# Substitutions in a minibinder against a proteasome lid subunit

The target is Proteasome lid subunit RPN8/RPN11, a Paenibacillus protein (possibly one domain of it) containing a Jab1/MPN metalloenzyme (JAMM) motif. The binder is a 90-residue minibinder, and its starting design is the first incumbent.

Target sequence: MIIRMSSGLYEELIRYCRSKLPEEACGFIQGCSVEGGFNATQFIPMTNNALNPFEHFAMNPAEIVPILYKKEPQMIGIFHSHPSTEADLSQEDGFTEWHTLPTYWIFSFQHPSAPVLQIFNIKKADQTRFNKLSFVIDQ

Starting design: MKKDDDKERRIFLAKFKAFLFAIFEELIDYAKKKGGFDPELAYAVLKAAMRQQARQFFKAKSKEERERAYESFKEQAIEVYRLFEKNAKQ

Structure prediction before any mutation:
């Protein structure tokens, strides 16, 4: 499975996440299913309602409700940022709750001038597992 | 102290589960009337967000944090229900 996005979308996501520092940014990724993966086309920024937004994210369900009534663009992922740690899904509390979305995106600003993106797929079975996904940023 | 915490956790969990059932019913009813979206995916996304909020209650390190988490969850749950009622009339 390969995730494709434009450089414009990638730059907008980075800009948004950077604008929220030192707090975690979060939201949803929208796009469409294609042969072999997904095309990410836009994102929906969401308010981080966590009690400690510097180390956690928690979205406000009331902000999500109106988005859920829209069929298109398809909701294909969730994203959030780590202001000071690496993009590592294994250390996220409750990441398994997002297994119904095909992609889970983490932007790391551990090195603020050189952000790192990692994208995962979560498979829920007897044991929850996750795999890194390949992605391409097209010019 | 710990006994009171366990009681609070049970009550919160019961209310959370009841709310999740109500949300699922609303989404199914809406999908039957309007169509145009996947109610199971919508429920799963909303449930994940609600569980994320509930985690703050269960992970709270002080009574003050727990109270803030509970009040925040309650306000959000009320607003979610209000939004569903508004959309059902459209």
């Amino acid at each position: 499975m390969i995730i494709r996005m434009s450089s414009g979308l990638y730059e907008e996501l980075i800009r948004y996440c950077r604008s929220k520092l030192p707090e975690e940014a979060c939201g949803f990724i929208q796009g469409c299913s294609v042969e072999g993966g997904f095309n990410a086309t836009q994102f929906i920024p969401m308010t981080n309602n966590a009690l400690n937004p510097f180390e956690h994210f928690a979205m406000n369900p009331a902000e999500i409700v109106p988005i859920l009534y829209k069929k298109e663009p398809q909701m294909i992922g969730i994203f959030h940022s780590h202001p000071s740690t690496e993009a590592d899904l294994s250390q996220e509390d409750g990441f398994t709750e997002w297994h119904t979305l095909p992609t889970y995106w983490i932007f790391s600003f551990q090195h603020p001038s050189a952000p790192v993106l990692q994208i995962f797929n979560i498979k829920k079975a007897d044991q929850t597992r996750f795999n890194k996904l390949s992605f391409v940023i097209d010019q | 102290m710990k006994k009171d915490d366990d009681k609070e956790r049970r009550i919160f969990l019961a209310k959370f589960k009841a709310f999740l059932f109500a949300i699922f019913e609303e989404l199914i009813d809406y999908a039957k009337k309007k169509g145009g979206f996947d109610p199971e995916l919508a429920y799963a996304v909303l449930k994940a967000a609600m569980r994320q909020q509930a985690r703050q209650f269960f992970k709270a390190k002080s009574k003050e944090e727990r109270e803030r988490a509970y009040e925040s969850f309650k306000e959000q749950a009320i607003e979610v229900y209000r939004l569903f009622e508004k959309n059902a009339k459209q």

Every structure and every outcome below is computed; none has been tested in the laboratory.

## Y30->F, A42->L, Q56->E

Does a design with Y30->F on helix 1 and A42->L and Q56->E on helix 2 leave the target bound more firmly than the incumbent does?

Prediction: no, far less firmly, so the starting design stays the incumbent. The contacts hardly account for so large a drop. F30 still packs on the target's Y69, and L42 still packs on L68. E56 keeps the side-chain H-bond to the backbone of L51 but trades packing on L51 for packing on A58. Elsewhere, the binder's R55 stops packing on D93. Nothing here separates the three substitutions.

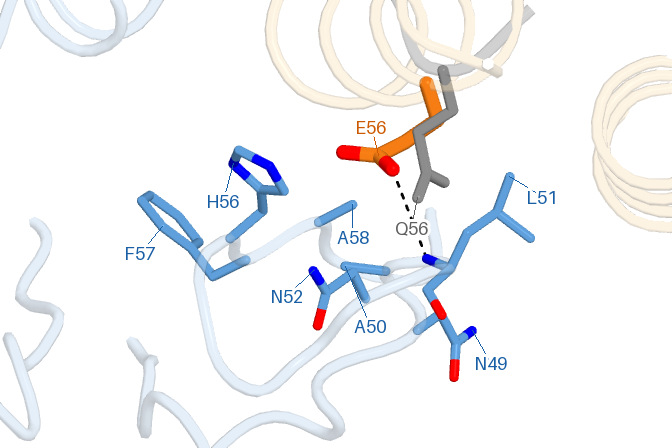
Close-up of Q56->E, with the old side chain in gray, the new one in orange and target residues including A50, L51 and A58 in blue. Dashes in these pictures mark polar contacts in a single prediction; some don't hold up in repeat predictions, and the text doesn't count them.

## G36->D, Q53->H, Q56->E, K59->R

Is binding to the target preserved when the starting design takes G36->D in a loop and Q53->H, Q56->E and K59->R on helix 2?

Prediction: preserved and improved, so all four substitutions carry forward. D36 now packs on the target's K71, which G36 only grazed; opposite charges probably suit this pairing. H53 gives up P61 for N49 and A58 while keeping its H-bond to the backbone of M59. E56 holds the same contacts as Q56. There is a cost: R59 packs on H56 and loses the salt bridge K59 made with D93. The gain belongs to the set, not to any one member.

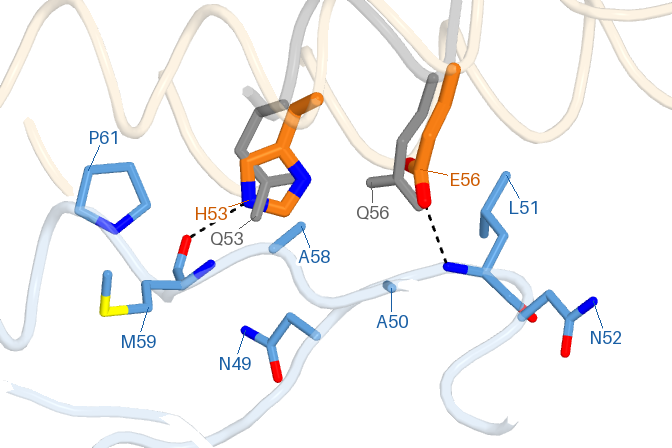
Close-up of Q53->H and Q56->E beside the target's N49, A50, L51, A58, M59 and P61.

## F37->L, L41->E, A49->V, R68->Y

Is the design with F37->L in a loop, L41->E and A49->V on helix 2, and R68->Y on helix 3 worse at binding the target than the incumbent?

Prediction: yes, it is worse, and the incumbent stands. Several contacts actually grow: V49 packs on the target's M59, P61, I64 and W98, Y68 packs on L51, and L37 keeps F37's packing on Y69. Against that, E41 has no steady contact where L41 lay lightly against T100 and L101, D36 leaves K71, and L46 loses I64 and V65. A charged E41 is probably a poor match for nonpolar L101, though the other substitutions may share the blame.

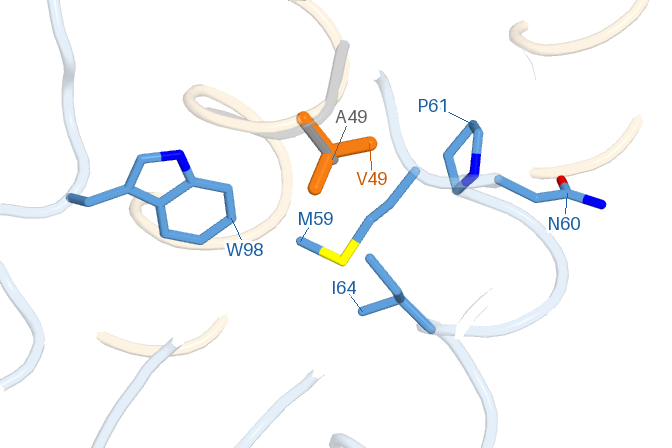
Close-up of A49->V beside the target's M59, P61, I64 and W98.

## L46->I, Q52->S, E56->R, R68->K

Is there any binding benefit from L46->I, Q52->S and E56->R on helix 2 together with R68->K on helix 3?

Prediction: none; the set is a liability, and the incumbent stays. The binder shifts on the target, and none of the four new side chains keeps a steady contact. That costs L46's packing on P61, I64, V65 and L68, Q52's H-bonds to the backbone of F57 and M59, and E56's H-bond to the backbone of L51. S52 is much shorter than Q52, which may limit its reach, but the shift blurs any single cause.

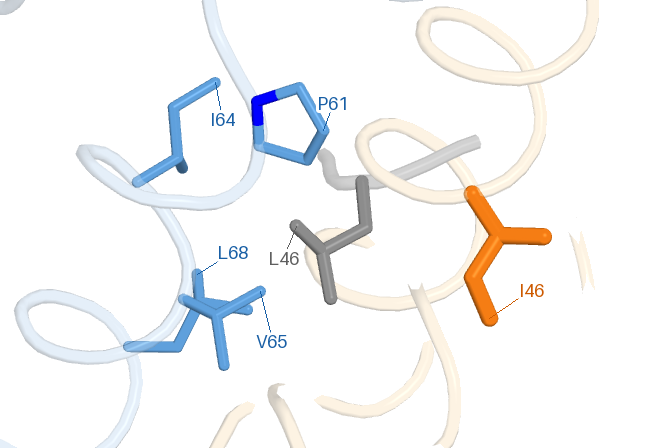
Close-up of L46->I with the target's P61, I64, V65 and L68.

## Y30->L, L46->F, M50->A, Q76->F

Do Y30->L on helix 1, L46->F and M50->A on helix 2, and Q76->F on helix 3 weaken or strengthen binding to the target?

Prediction: they weaken it, and by a wide margin; nothing is carried forward. Again the binder moves. L30 only brushes the target's Y69, where Y30 packs. F46 loses the P61, I64, V65 and L68 patch, and A50 no longer reaches P61, while F76 still packs there as Q76 does. The small A50 probably leaves a gap that M50 fills, but the set does not show how much that matters.

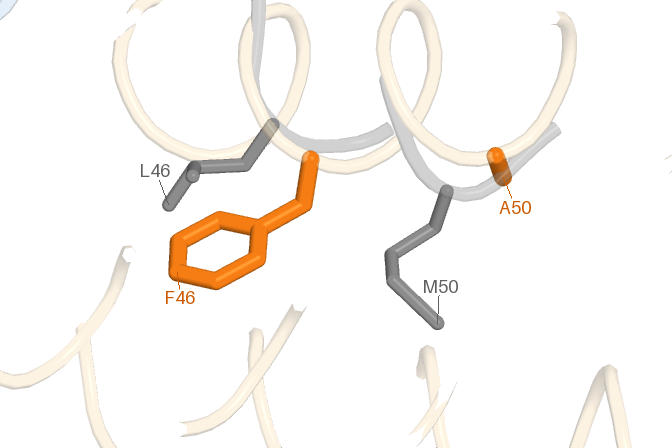
Close-up of L46->F and M50->A, with the old binder laid onto the new pose and no target residue close enough to be drawn.

## A48->I, R55->Q, E56->F

Do A48->I, R55->Q and E56->F, all on helix 2, leave the predicted affinity of the binder intact?

Prediction: no, affinity drops sharply, and the incumbent keeps its place. I48 packs on the target's E97 and W98 just as A48 does. Q55 rests only lightly near E92, and F56 packs on L51 but loses E56's H-bond to that residue's backbone. The likely weak point is F56, whose side chain has no polar group to make the bond. The binder also shifts, costing Y30 its packing on Y69 and D36 its packing on K71.

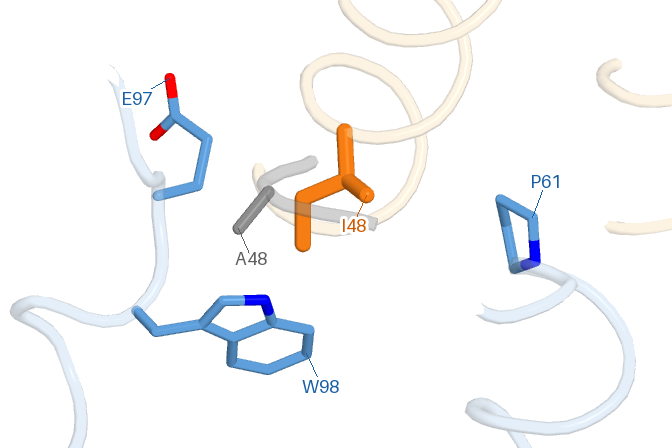
Close-up of A48->I beside the target's P61, E97 and W98.

## F37->G, Q52->H, L83->I

Does the design with F37->G in a loop, Q52->H on helix 2 and L83->I on helix 3 hold the target more firmly than the incumbent?

Prediction: no, far less firmly, so the incumbent is unchanged. G37 only skims the target's L68 and Y69, whereas F37 packs on Y69. H52 keeps A58 but loses both F57 packing and the H-bonds to the backbone of F57 and M59. I83 packs on A62 and V65 exactly as L83 does. Since glycine has no side chain to cover Y69, F37->G probably contributes, alongside the change at position 52.

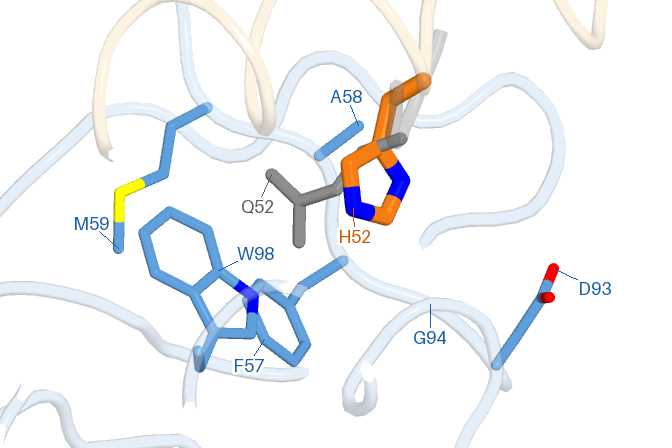
Close-up of Q52->H with target residues including F57, A58, M59 and W98.

## L41->F, E56->Y, F84->A

Is binding to the target preserved with L41->F and E56->Y on helix 2 and F84->A on helix 3?

Prediction: preserved and improved, and this design becomes the new incumbent with all three substitutions. F41 packs on the target's M75 and L101, where L41 only touched T100 and L101 in passing. Y56 packs on A50 and L51 and keeps the H-bond to the backbone of L51. A84 gives up F84's packing on V65. D36 also gains a salt bridge with K71, while R59 leaves H56. The larger, aromatic F41 plausibly covers the nonpolar surface better, though the gain is shared by the set.

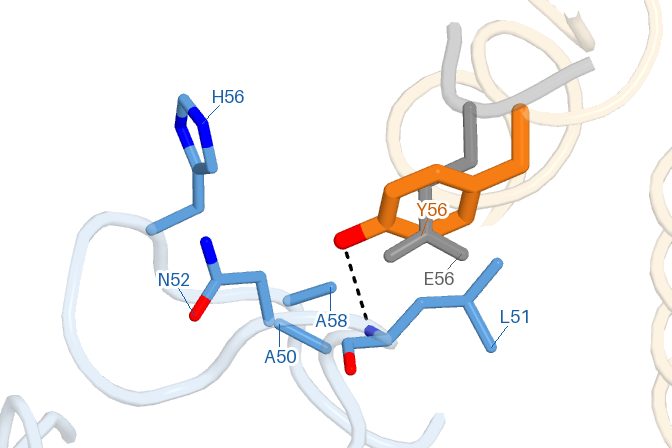
Close-up of E56->Y beside the target's A50, L51, N52, H56 and A58.

## A48->R, A49->I, R55->E, Y56->F

Is a design with A48->R, A49->I, R55->E and Y56->F along helix 2 worse at binding the target than the incumbent?

Prediction: yes, much worse, and the incumbent holds. The model finds no docked arrangement it can trust, so there are no new contacts to read. What is at stake is A48's packing on the target's E97 and W98, A49's on P61, R55's salt bridge with E97, and Y56's H-bond to the backbone of L51. R55->E probably hurts, since it sets negative charge against the negative E97, but its share is unknown.

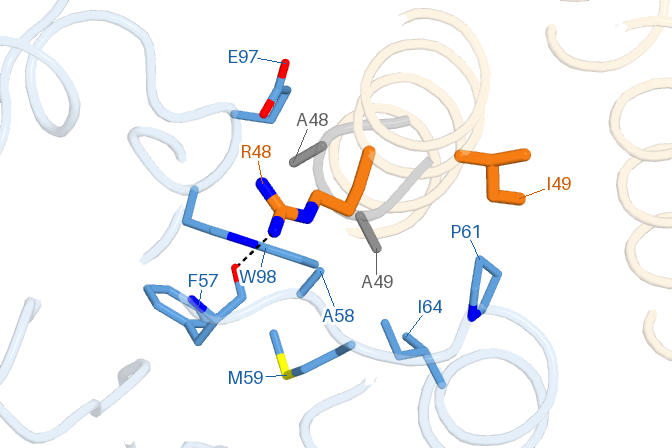
Close-up of A48->R and A49->I with target residues including P61, I64, E97 and W98.

## L27->F, Q52->N, H53->R, A84->G

Is there any binding benefit from L27->F on helix 1, Q52->N and H53->R on helix 2, and A84->G on helix 3?

Prediction: none; the set is a serious liability, and the incumbent remains. Once more no reliable docking emerges. In the incumbent, Q52 makes H-bonds to the backbone of the target's F57 and M59, and H53 makes one to M59 while packing on N49, A58 and P61. L27 and A84 touch the target only lightly. N52 is shorter than Q52 and may fall short, but the failure cannot be pinned on it.

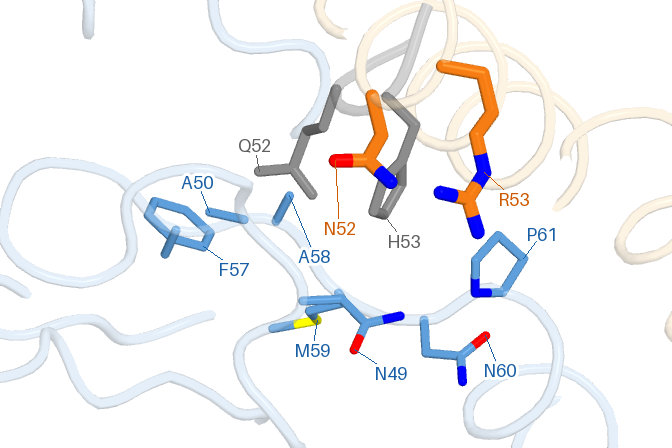
Close-up of Q52->N and H53->R with target residues including N49, F57, A58, M59 and P61.

## F37->L, A42->E, V45->I, A84->V

Do F37->L in a loop, A42->E and V45->I on helix 2, and A84->V on helix 3 weaken or strengthen binding to the target?

Prediction: they weaken it, and the incumbent stays. Yet the new side chains keep or add contacts: L37 on the target's Y69, E42 on L68, V84 on V65, and I45 on W98 and L101 as well as F28 and L68. The losses lie elsewhere, in R55's salt bridge with E97 and V80's packing on V65. Charged E42 against nonpolar L68 is one plausible fault, but the contacts do not settle it.

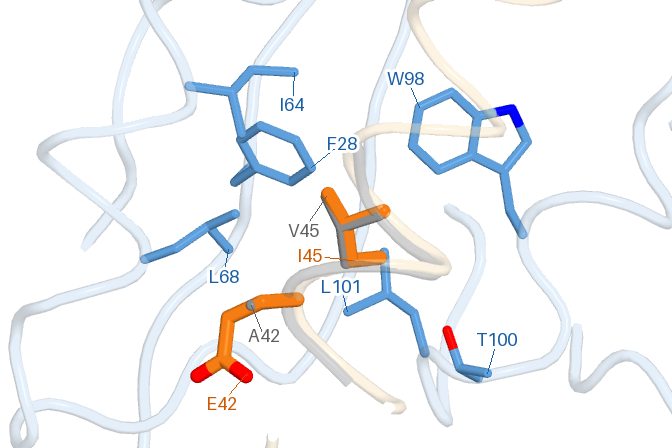
Close-up of V45->I and A42->E with target residues including F28, L68, W98 and L101.

## F21->E, R55->K, N87->K

Do F21->E on helix 1, R55->K on helix 2 and N87->K on helix 3 leave the predicted affinity of the binder intact?

Prediction: yes, about intact, but with no gain the substitutions are not carried forward. Position 21 has no steady target contact before or after. K55 swaps R55's salt bridge with the target's E97 for one with D93, and K87 packs on Y69 as N87 does. Keeping a positive charge at 55, close to these acidic residues, probably helps hold the prediction steady.

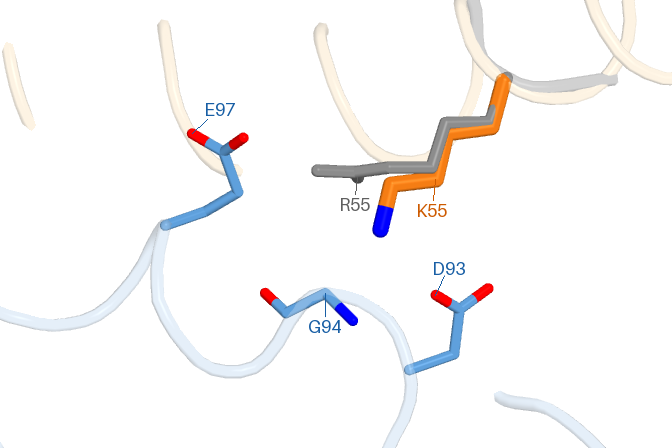
Close-up of R55->K beside the target's D93, G94 and E97.

## D36->Q, M50->K, R59->N

Does the design with D36->Q in a loop and M50->K and R59->N on helix 2 bind the target more firmly than the incumbent?

Prediction: no, far less firmly, leaving the incumbent in place. The model cannot place this binder with confidence. The incumbent pairs D36 with the target's K71 and R59 with D93, both as salt bridges, and packs M50 on P61. Neutral Q36 and N59 cannot form those salt bridges, which is a likely part of the problem; M50->K may add to it.

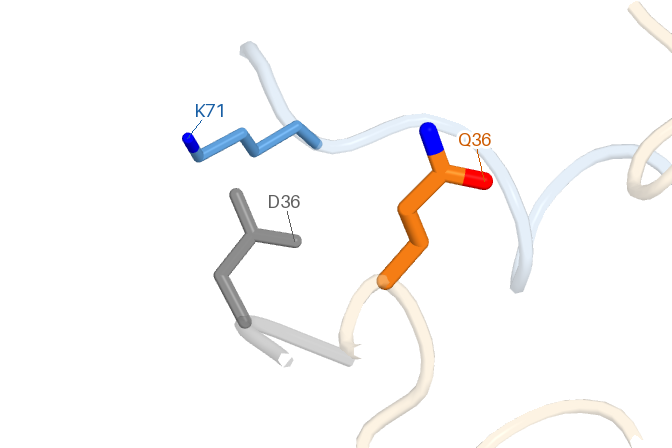
Close-up of D36->Q near the target's K71, with the variant laid onto the earlier design's pose.

## L46->D, R59->K, L83->F, N87->E

Is binding to the target preserved with L46->D and R59->K on helix 2 and L83->F and N87->E on helix 3?

Prediction: no, it is greatly reduced, and the incumbent stays. D46 merely grazes the target's P61, V65 and L68, where L46 packs on I64, V65 and L68. K59 retains the salt bridge with D93, E87 still packs on Y69, and F83 trades A62 for P66 and Y69 while keeping V65. Y56 also loses its H-bond to the backbone of L51, and D36 loses K71. Placing a charge in a nonpolar patch makes L46->D the natural suspect.

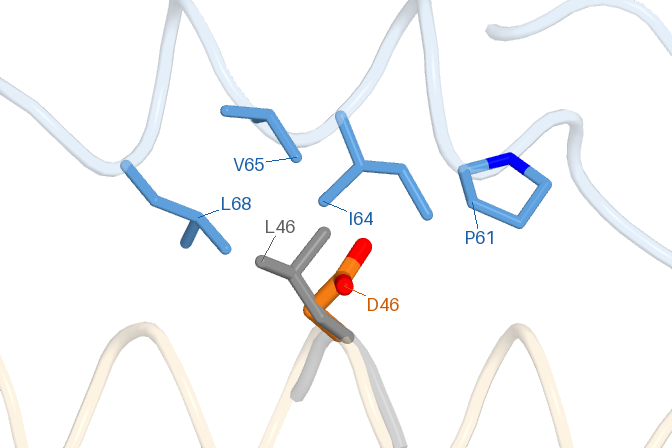
Close-up of L46->D beside the target's P61, I64, V65 and L68.

## Q52->E, R55->K, Y56->E

Is the design with Q52->E, R55->K and Y56->E, all on helix 2, worse at binding the target than the incumbent?

Prediction: no, it is roughly equivalent, so the incumbent is kept. E52 loses the H-bonds to the backbone of the target's F57 and M59 but packs on A58 and gains an H-bond to W98. K55 exchanges the E97 salt bridge for an H-bond to the backbone of E92 and packing on F95. E56 matches Y56 in packing on A50 and L51 and in its H-bond to the backbone of L51. New polar contacts probably offset the lost ones.

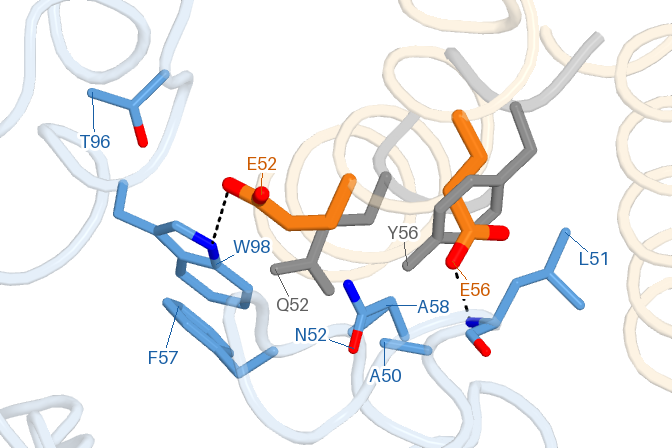
Close-up of Q52->E and Y56->E with target residues including A50, L51, F57, A58 and W98.

## A44->R, A49->I, M50->G

Is there any binding benefit from A44->R, A49->I and M50->G on helix 2?

Prediction: none; the set is a heavy liability, and the incumbent is unchanged. No dependable docking is found. In the incumbent, A44 packs on the target's T100, while A49 and M50 pack on P61. R44 and I49 are bulkier than the alanines they replace, and G50 has no side chain to pack, so a poorer fit is likely, though its source within the set is unresolved.

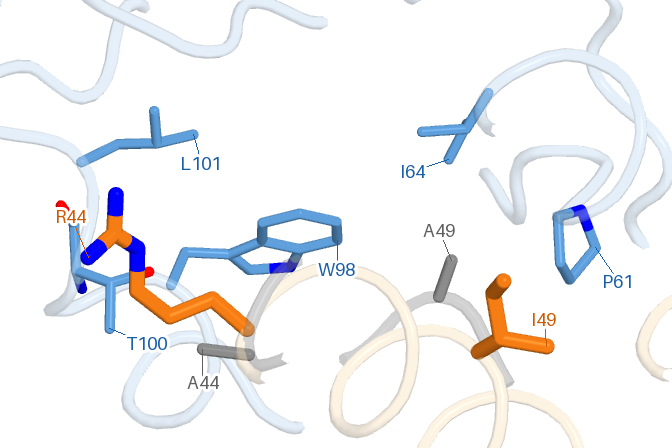
Close-up of A49->I and A44->R near the target's P61, I64, W98, T100 and L101, with the variant laid onto the earlier design's pose.

## The final design

The overall best is the design that brought in L41->F, E56->Y and F84->A on top of G36->D, Q53->H, Q56->E and K59->R. It is predicted to bind better than the starting design.

Final design: MKKDDDKERRIFLAKFKAFLFAIFEELIDYAKKKGDFDPEFAYAVLKAAMRQHARYFFRAKSKEERERAYESFKEQAIEVYRLAEKNAKQ

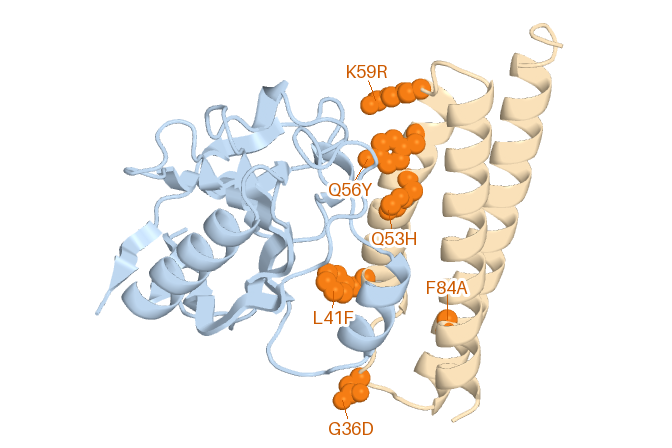
The whole final complex, with the target in pale blue, the binder in pale orange and the side chains that differ from the start shown as orange spheres.

## What this target wants from a binder

The predictions favor a helix 2 that carries most of the interface, supported by helix 3 and the loop before helix 2. At its center, L46 meets the target's nonpolar I64, V65 and L68; I, F and D there all appear in losing sets. F41 does well against M75 and L101, while E41 belongs to a weaker design. F37 and M50 also look worth keeping, since every set that replaces either one loses.

Small residues appear to suit 44, 48 and 49, where the larger replacements tried all sit in losing designs, even when contacts grow. More contact is not by itself a better prediction.

Around the rim, polar chemistry matters. Position 56 favors a side chain that can H-bond to the backbone of L51: Q, E and Y all do so, whereas both sets with F lose badly. Position 52 seems to want a long polar side chain, with Q or E faring better than sets carrying S, N or H. H53 is part of an improved design; R53 is part of a failed one.

Charge should complement the target: D36 faces K71, and a positive residue at 55 or 59 faces D93 and E97. R and K both appear workable at 55, and no single salt bridge looks indispensable. Best avoided are a charge against the nonpolar patch and a negative residue at 55. Because the substitutions came in sets, these remain leanings for single-substitution tests to check.